User: The target is a CBS domain-containing protein from Eubacteriales.

Target sequence: MEVWHLMSPGAVTVGPEESVARAARLMERHGVGALPVCDREGRVKGILTDRDVAVRCVALGESPEETAVGQIMSRHVLTIPPGADARQAAQFMAQGQVRRLPVVEDGVLQGVISLGDVARCQACHLETLRALEEICREGAPGEG

Starting antibody Fv, numbered sequentially along each chain: VH: EVQLVESGGGLVQPGGSLRLSCAASGYTDPLLSMNWVRQAPGKGLEWMGWISSEANLIIYADSVKGRFTFSLDTSKSTAYLQMNSLRAEDTAVYYCARRGPIFTFAYWGQGTLVTVSS VL: DIQMTQSPSSLSASVGDRVTITCKASQNINNYLAWYQQKPGKAPKALIYSASLLQSGVPYRFSGSGSGTDFTLTISSLQPEDFATYYCQQVGPYTGTFGQGTKVEIK

Computed backbone of the complex, before any changes:
């Protein structure tokens, strides 16, 4: 089963010029712990997590309203191509200790695949279980 | 800004060959995938296939399989369409197109006309 | 493979009319459907991606709906510049099948 069959198209994203406060509101509204950071053409520039907001903005006394997402985002983004096997998505989630991966082709965001999405694939249950174990093992990153 | 420019169209006799080029600009990634689409005069759009950015996966539509070949030259940011054994029904405007969000063809060239006629 | 069938093949309408074009896929394609506008002598222009999401710069009078096998493009109030041919397309990493097109003519 290939990733694009299971992924959610049309992910909630934020631009690098937008405020951290707006990104946090999007995370709250949509119930996600991470947002892909994309330009106007859908090109992935980074990822912003709720942990990034807490650690790189709030903890340092920075104003979320006056801080741009691009200033605190992670520029190294673990991604997966749409034609990859869904079991590989679970393996990447385990390795990166993340519950979601941006699905990217030629630098452009095509969707997001979650561990829950992979779990719908019966052939991927072993890889799903392994990924869940790794994510939970040592205080995995925030829910996302 | 992403731009695509097709070239190489023209008049060709049946049975002949022709190579089209699609030059791409405005990308930061030197690797590029490409779709080819044609439109016969007065007819609709026909997807011809796609080549992956590493040229290791190529999908041809049935109508062109065996006669047409896609390739890439990443050093020139150019995709190529080699057409062999041309027939009158291959007369069309040929477009290259690239994907934007959710596989939609967001970027199109202006097309190049191929006329196959005696 | 998948066939994409548009209806109607052509239509005539007056400025201000609500126009509806349908597209049917021969099997479930989820939301992997795009809509394009093509004016005579021009390359197609993307209007809608993921069945219902409006491409940047496209007027809000255009909207898309549907999922699975049945999809609709709606123009809420037809304008003179909307005279064109419209195509639906099944999209994906290995596919790109177009419907046959719908020509919209202004009365």
């Amino acid at each position: 089963m290939e990733v694009w069959h299971l992924m959610s198209p049309g992910a909630v994203t934020v631009g690098p010029e937008e405020s951290v406060a707006r990104a946090a509101r999007l995370m709250e509204r949509h119930g996600v712990g991470a947002l892909p950071v994309c330009d106007r053409e859908g090109r992935v520039k980074g990822i912003l997590t709720d942990r990034d907001v807490a650690v790189r903005c709030v903890a340092l006394g920075e104003s979320p309203e006056e801080t741009a997402v691009g200033q605190i985002m992670s520029r190294h983004v673990l991604t997966i191509p749409p034609g990859a096997d869904a079991r590989q998505a679970a393996q990447f989630m385990a390795q990166g200790q993340v519950r979601r991966l941006p699905v990217v082709e030629d630098g452009v965001l095509q969707g997001v695949i979650s561990l829950g999405d992979v779990a719908r694939c019966q052939a991927c249950h072993l890889e799903t279980l392994r990924a869940l174990e790794e994510i939970c093992r040592e205080g995995a990153p925030g829910e996302g | 800004e992403v731009q695509l420019v097709e070239s190489g169209g023209g008049l060709v006799q049946p049975g002949g060959s022709l190579r089209l080029s699609c030059a791409a600009s405005g990308y930061t990634d030197p690797l590029l995938s490409m779709n080819w689409v044609r439109q016969a005069p007065g007819k609709g759009l026909e997807w011809m296939g796609w080549i992956s950015s590493e040229a290791n996966l190529i999908i041809y539509a049935d109508s062109v399989k065996g006669r047409f070949t896609f390739s890439l030259d990443t050093s020139k940011s150019t995709a190529y369409l080699q057409m062999n054994s041309l027939r009158a029904e291959d007369t069309a405007v040929y477009y290259c197109a690239r994907r934007g969000p959710i596989f939609t063809f967001a970027y199109w060239g202006q097309g190049t006309l191929v006329t196959v006629s005696s | 493979d998948i066939q994409m069938t548009q209806s109607p093949s052509s239509l005539s309408a007056s400025v201000g009319d609500r126009v509806t074009i349908t597209c049917k896929a021969s099997q479930n394609i989820n939301n992997y459907l795009a809509w394009y506008q093509q004016k005579p002598g021009k390359a197609p222009k993307a209007l809608i991606y993921s069945a219902s999401l409006l491409q940047s710069g496209v007027p809000y009078r255009f909207s898309g709906s549907g999922s699975g096998t049945d999809f609709t493009l709606t123009i809420s109030s037809l304008q003179p510049e909307d005279f064109a041919t419209y195509y639906c397309q099944q999209v994906g990493p290995y596919t790109g099948t177009f419907g046959q097109g719908t020509k919209v003519e202004i009365k």

Advisor: All structures and binding changes here are computed predictions, not observations.

User: Is the design with VH P101Q, F103D and Y107K predicted to bind worse than the start?

Advisor: VH F103 rests against target M7, P82 and Q110, with a backbone hydrogen bond to Q110. VH P101 grazes target E41 and V108 to Q110, and VH Y107 grazes E41. Yes, predicted binding is far worse, with no reliable pose. Replacing a packed ring with a charge may be costly, though the mutations are not separated.

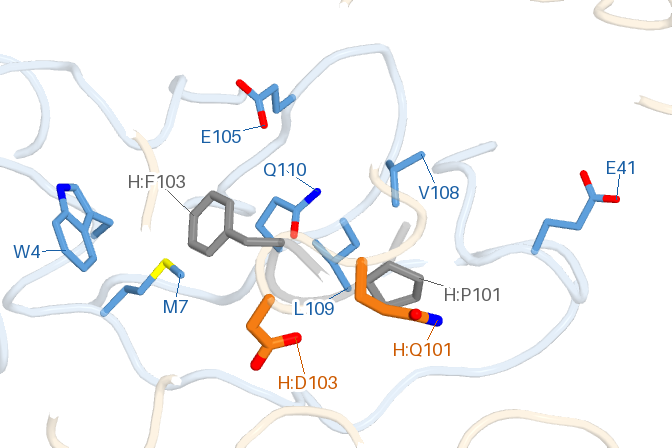
VH F103D and P101Q overlaid on the earlier pose near target M7, E41 and Q110, with old side chains gray, new ones orange and target residues blue. These views use one predicted model apiece and draw its polar contacts as dashes; some don't hold up in repeat predictions, and the text doesn't count them.

User: Is VL Q55H predicted to strengthen or weaken binding?

Advisor: VL Q55 has no stable target contact. The mutation is predicted to strengthen binding, and this design becomes the baseline. The histidine has no stable contact either, but VH Y107 now packs against target E41, and VL L53 against target G10. The effect is presumably indirect.

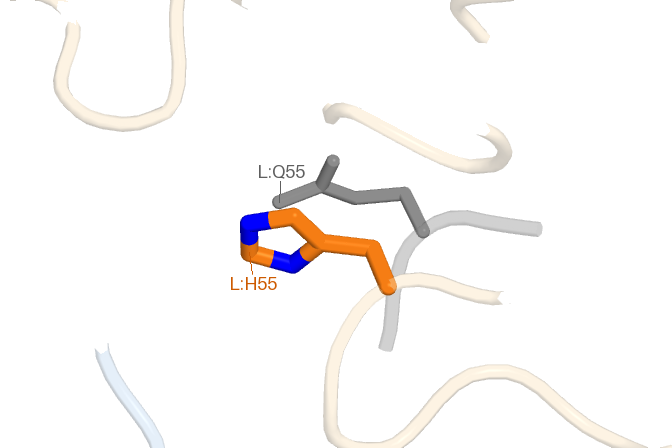
VL Q55H, with no target residue near enough to draw.

User: I only have budget for improvements. Does VH F103K and Y107H with VL L53S qualify?

Advisor: VH F103 lies against target M7, P82 and Q110, while the other two make the new contacts with target E41 and G10. It doesn't; predicted binding drops sharply and the pose is uncertain. Both charged replacements of VH F103 accompany large losses, hinting that this patch prefers a nonpolar partner.

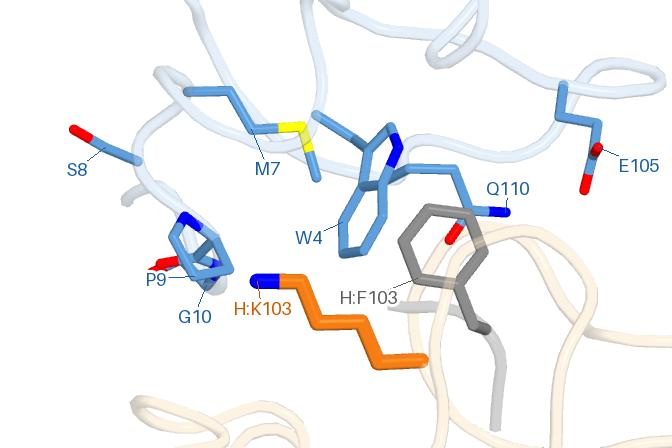
VH F103K overlaid on the earlier pose near target M7, P9 and Q110.

User: After VH L31F, S33K and S53R, is the binder expected to attach better?

Advisor: Both serines hydrogen-bond to target D106, which VH L31 brushes. No, it is expected to attach far less well, and no dependable pose emerges. Positive charges might seem suited to an aspartate, but these larger side chains may not fit.

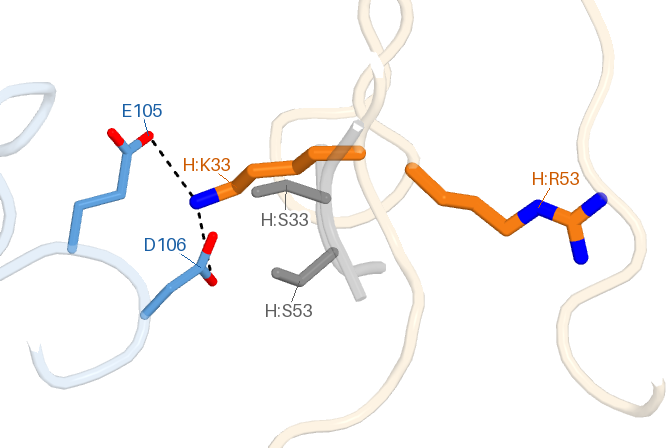
VH S33K and S53R beside target E105 and D106.

User: Is VH G100L predicted to bind worse than the baseline?

Advisor: This CDR-H3 glycine hydrogen-bonds through its backbone to target Q110. Yes, the prediction is far worse, without a trustworthy pose. Since the mutation stands alone, the loop probably needs glycine's small size or backbone freedom.

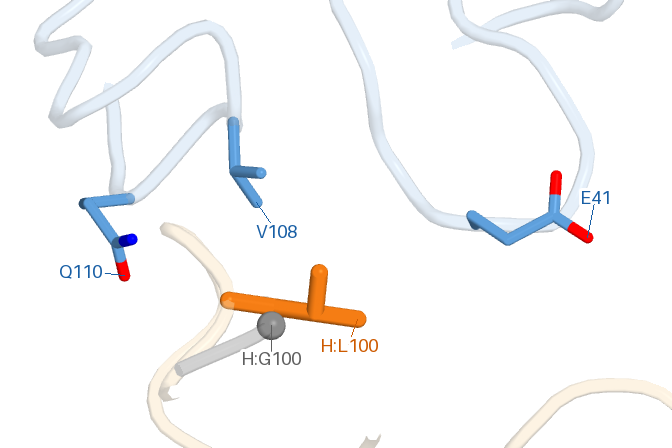
VH G100L overlaid on the earlier pose near target E41, V108 and Q110.

User: Do VH R98A and P101L with VL L53N strengthen or weaken predicted binding?

Advisor: VH R98 lightly touches target D106, VH P101 skims target E41, G42 and V108 to Q110, and VL L53 sits against target G10. Predicted binding weakens greatly. With no reliable pose, the contacts cannot show which mutation is responsible.

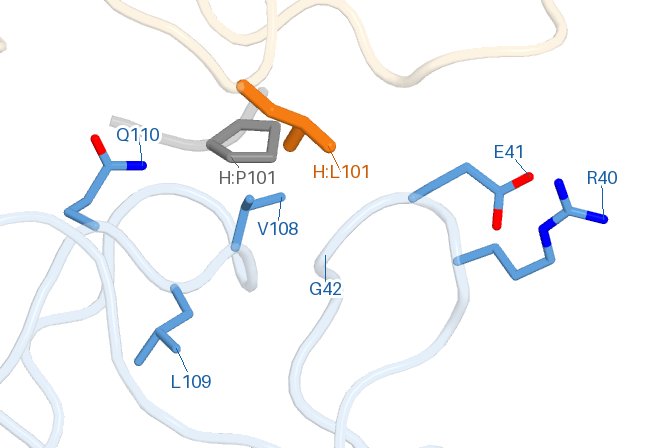
VH P101L near target E41, G42 and Q110.

User: Does VH W50N and R98Y with VL P93Q qualify as an improvement?

Advisor: VH W50 and R98 graze target E105 and D106 respectively, and VL P93 rests on target W4. It doesn't; predicted binding falls steeply, leaving the pose unresolved. Proline packs well against aromatic rings, so losing that pairing may contribute.

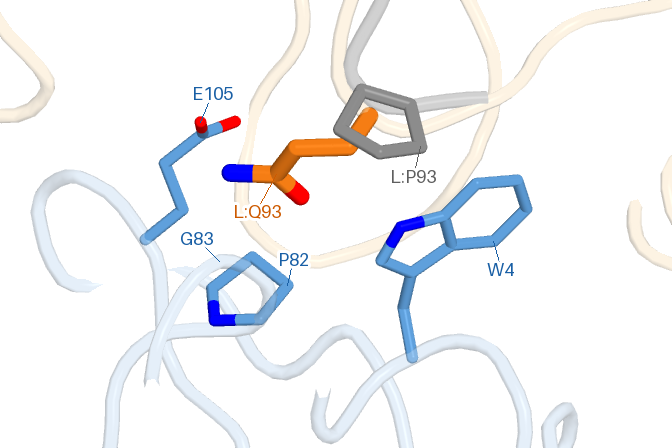
VL P93Q overlaid on the earlier pose near target W4, P82 and G83.

User: With VH D29Y and S33N plus VL Y32R, does the binder attach better?

Advisor: VH D29 brushes target R43, and VH S33 hydrogen-bonds to target D106. VL Y32 packs against target W4, M7 and P9 and bonds to the W4 backbone. No, modelled attachment is far poorer, with no clear pose. Arginine may suit that nonpolar patch badly, though either VH mutation could also matter.

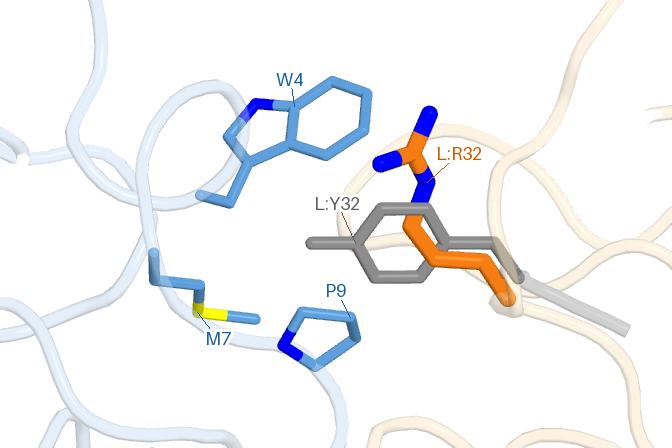
VL Y32R beside target W4, M7 and P9.

User: Is the design with VH L57K, P101L and I102Q worse than the baseline?

Advisor: VH L57 has no stable contact, and VH P101 only skims the target. VH I102 packs against target P9, G10 and Q110, its backbone bonding to Q110. No, it is predicted to bind better and becomes the baseline. VH Q102 keeps that bond and the P9 packing, adding hydrogen bonds to the backbone of target P9 and Q110. VH L101 packs against target G42 and VH K57 grazes target E2, while VL L53 leaves target G10. Glutamine's amide may help by satisfying exposed backbone groups, but its contribution is not isolated.

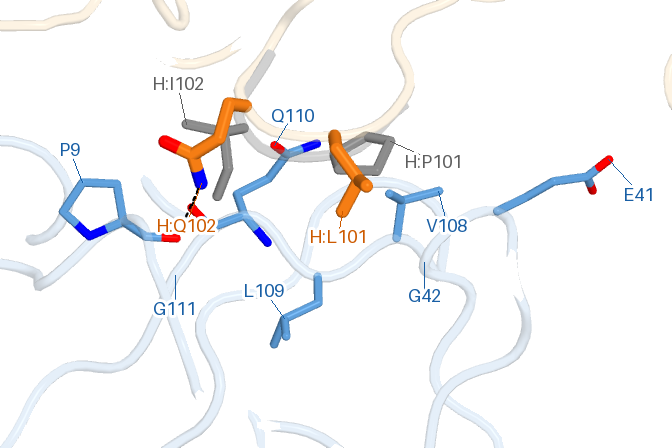
VH I102Q and P101L near target P9, G42 and Q110.

User: Are VH P30S, M34A and A55T predicted to strengthen or weaken binding?

Advisor: None of the old residues contacts the target consistently. Predicted binding strengthens greatly, making this the baseline. VH T55 packs against target P81, VH S30 brushes target D106, and VH A34 has no stable contact. VH L32 gains packing and a backbone hydrogen bond with target D106, while VH S33 switches its bond from D106 to E105. VH S53 loses its bond to target D106, as does VL Y32 to target W4. The gain may reflect a resettled CDR-H1 together with the threonine's packing.

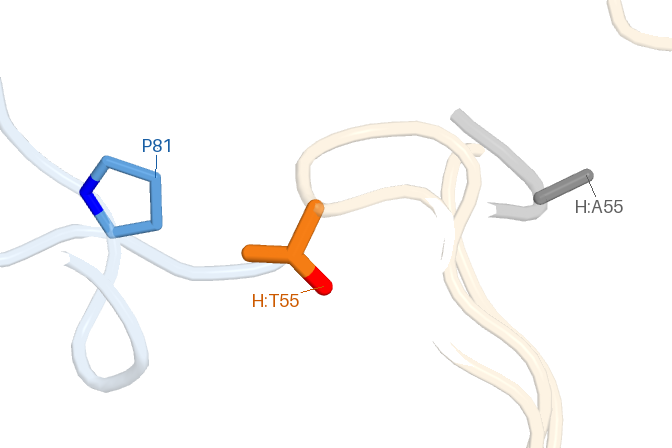
VH A55T beside target P81, with the old binder overlaid on the new pose.

User: Does VH S33R earn a place in my budget?

Advisor: VH S33 now hydrogen-bonds to target E105. It doesn't; predicted binding drops sharply. The arginine forms salt bridges with target E105 and D106, but VH L32 loses its bond to D106, VH W50 loses its bond and packing with E105, and acidic VH E54 sits near D106. The bulky side chain apparently disrupts more than its charge repays.

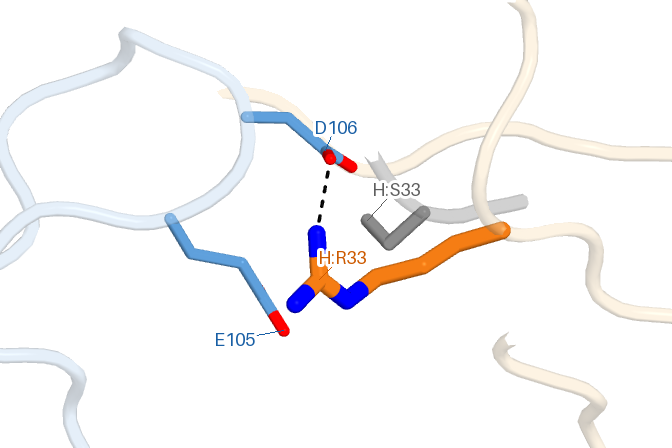
VH S33R beside target E105 and D106.

User: After VH R98L, is the binder expected to attach better?

Advisor: In this baseline, VH R98 forms a salt bridge with target D106, though it lies near the similarly charged target R43. No, expected attachment is far weaker. Leucine makes no stable contact, and VH S33 and W50 lose their bonds to target E105. The salt bridge probably helps position the surrounding network.

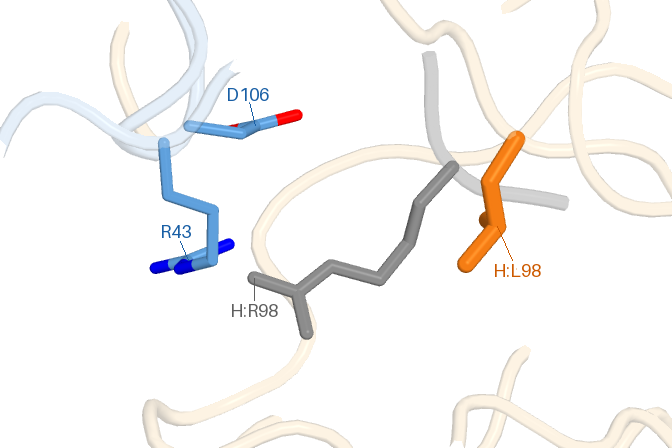
VH R98L near target R43 and D106.

User: Is the design with VH Y27W, W50R and L101K worse than the baseline?

Advisor: VH Y27 grazes target R43, VH W50 bonds and packs with target E105, and VH L101 rests on target E41 and G42. Yes, predicted binding is worse. VH W27 still only grazes, VH R50 forms salt bridges with target E105 and D106, and VH K101 keeps target E41 while bonding to the target R40 backbone. However, VH L32 and S33 lose their respective bonds to target D106 and E105, which may outweigh the gains.

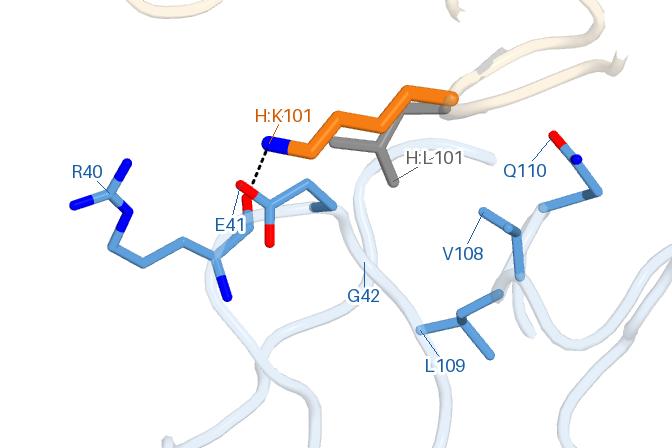
VH L101K near target R40, E41 and G42.

User: Do VH D29Y, L31I and Q102L strengthen or weaken predicted binding?

Advisor: VH D29 has no stable contact, VH L31 brushes target D106, and VH Q102 bonds to the backbone of target P9 and Q110. Predicted binding weakens greatly. VH L102 packs there but cannot make the amide's bonds, and VH Y29 and I31 make no lasting contact. Hydrogen bonds to target E105 and packing against target P81 also disappear, so the cause may be shared.

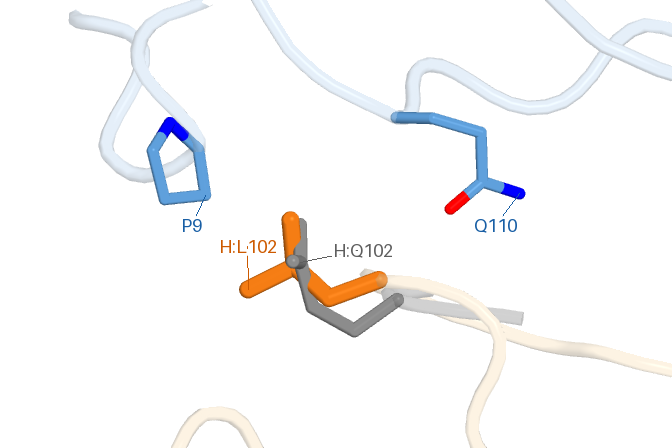
VH Q102L beside target P9 and Q110.

User: Does VH S53T, T55D and Q102I qualify for the budget?

Advisor: VH S53 has no stable contact, VH T55 rests on target P81, and VH Q102 bonds to the target backbone. It doesn't; predicted binding falls steeply. VH T53 gains nothing, VH D55 only skims target P81 and G83, and VH I102 packs without the side-chain bonds. VH L101 also leaves target E41. A second loss with a nonpolar residue at VH 102 suggests the amide matters, without proving it.

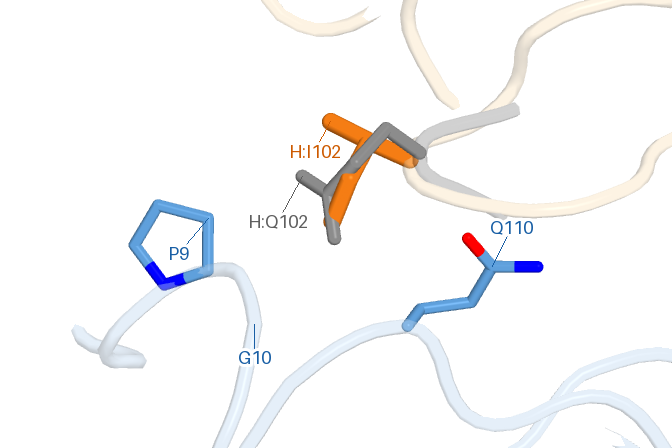
VH Q102I beside target P9, G10 and Q110.

User: After VH Y27R, S33G and E54D, does the binder attach better?

Advisor: VH Y27 grazes target R43, VH S33 bonds to target E105, and VH E54 to the target D106 backbone. No, it is predicted to attach less well. The pose shifts, with VH R27 forming salt bridges to target D39 and E41, and VH G33 and D54 bonding to target D106. Yet VH R27 nears target R43 and VH D54 nears D106's charge, while VH L32 and W50 lose their hydrogen bonds. Repulsion and rearrangement may outweigh the new contacts.

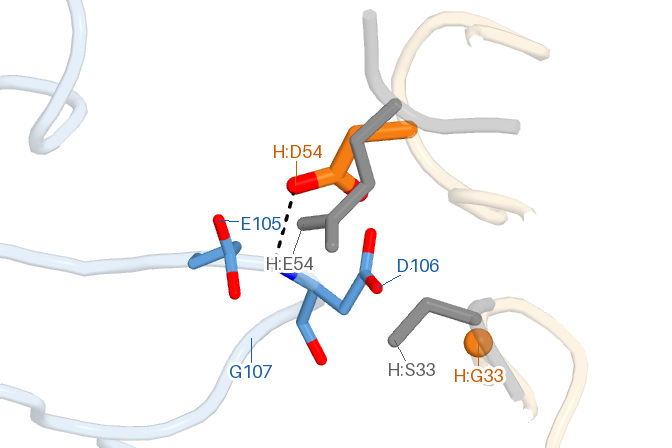
VH E54D and S33G near target E105, D106 and G107, with the old binder overlaid on the new pose.

User: Which design is best overall?

Advisor: It carries VL Q55H and VH P30S, M34A, A55T, L57K, P101L and I102Q. It is predicted to bind far better than the start, with a confidently modelled interface.

Final sequence: VH: EVQLVESGGGLVQPGGSLRLSCAASGYTDSLLSANWVRQAPGKGLEWMGWISSETNKIIYADSVKGRFTFSLDTSKSTAYLQMNSLRAEDTAVYYCARRGLQFTFAYWGQGTLVTVSS VL: DIQMTQSPSSLSASVGDRVTITCKASQNINNYLAWYQQKPGKAPKALIYSASLLHSGVPYRFSGSGSGTDFTLTISSLQPEDFATYYCQQVGPYTGTFGQGTKVEIK

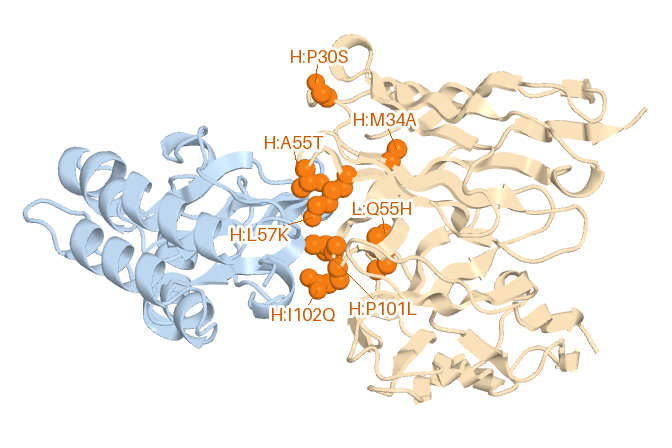
The final complex, with the target pale blue, the binder pale orange and side chains that differ from the start as orange spheres.

User: What does this target want from a binder?

Advisor: The predictions favor a closely fitted network around target E105 and D106: arginines at VH 98 and 99, a small serine at VH 33, tryptophan at VH 50 and the backbone of VH L32. Around target M7, P9 and Q110, they favor glycine at VH 100, an amide at VH 102 and an aromatic ring at VH 103.

Packing comes from VH L101 against target E41 and G42, VH T55 against target P81 and VL P93 against target W4. In the final model, target E2 takes a salt bridge from VH K57 and a hydrogen bond from VL Y94. Histidine at VL 55 seems to help indirectly.

The predictions argue most directly against leucine at VH 98 or 100 and arginine at VH 33. Combined mutations also caution against charge at VH 103 and nonpolar replacements of VH Q102. Extra salt bridges bring no predicted gain where existing hydrogen bonds are displaced.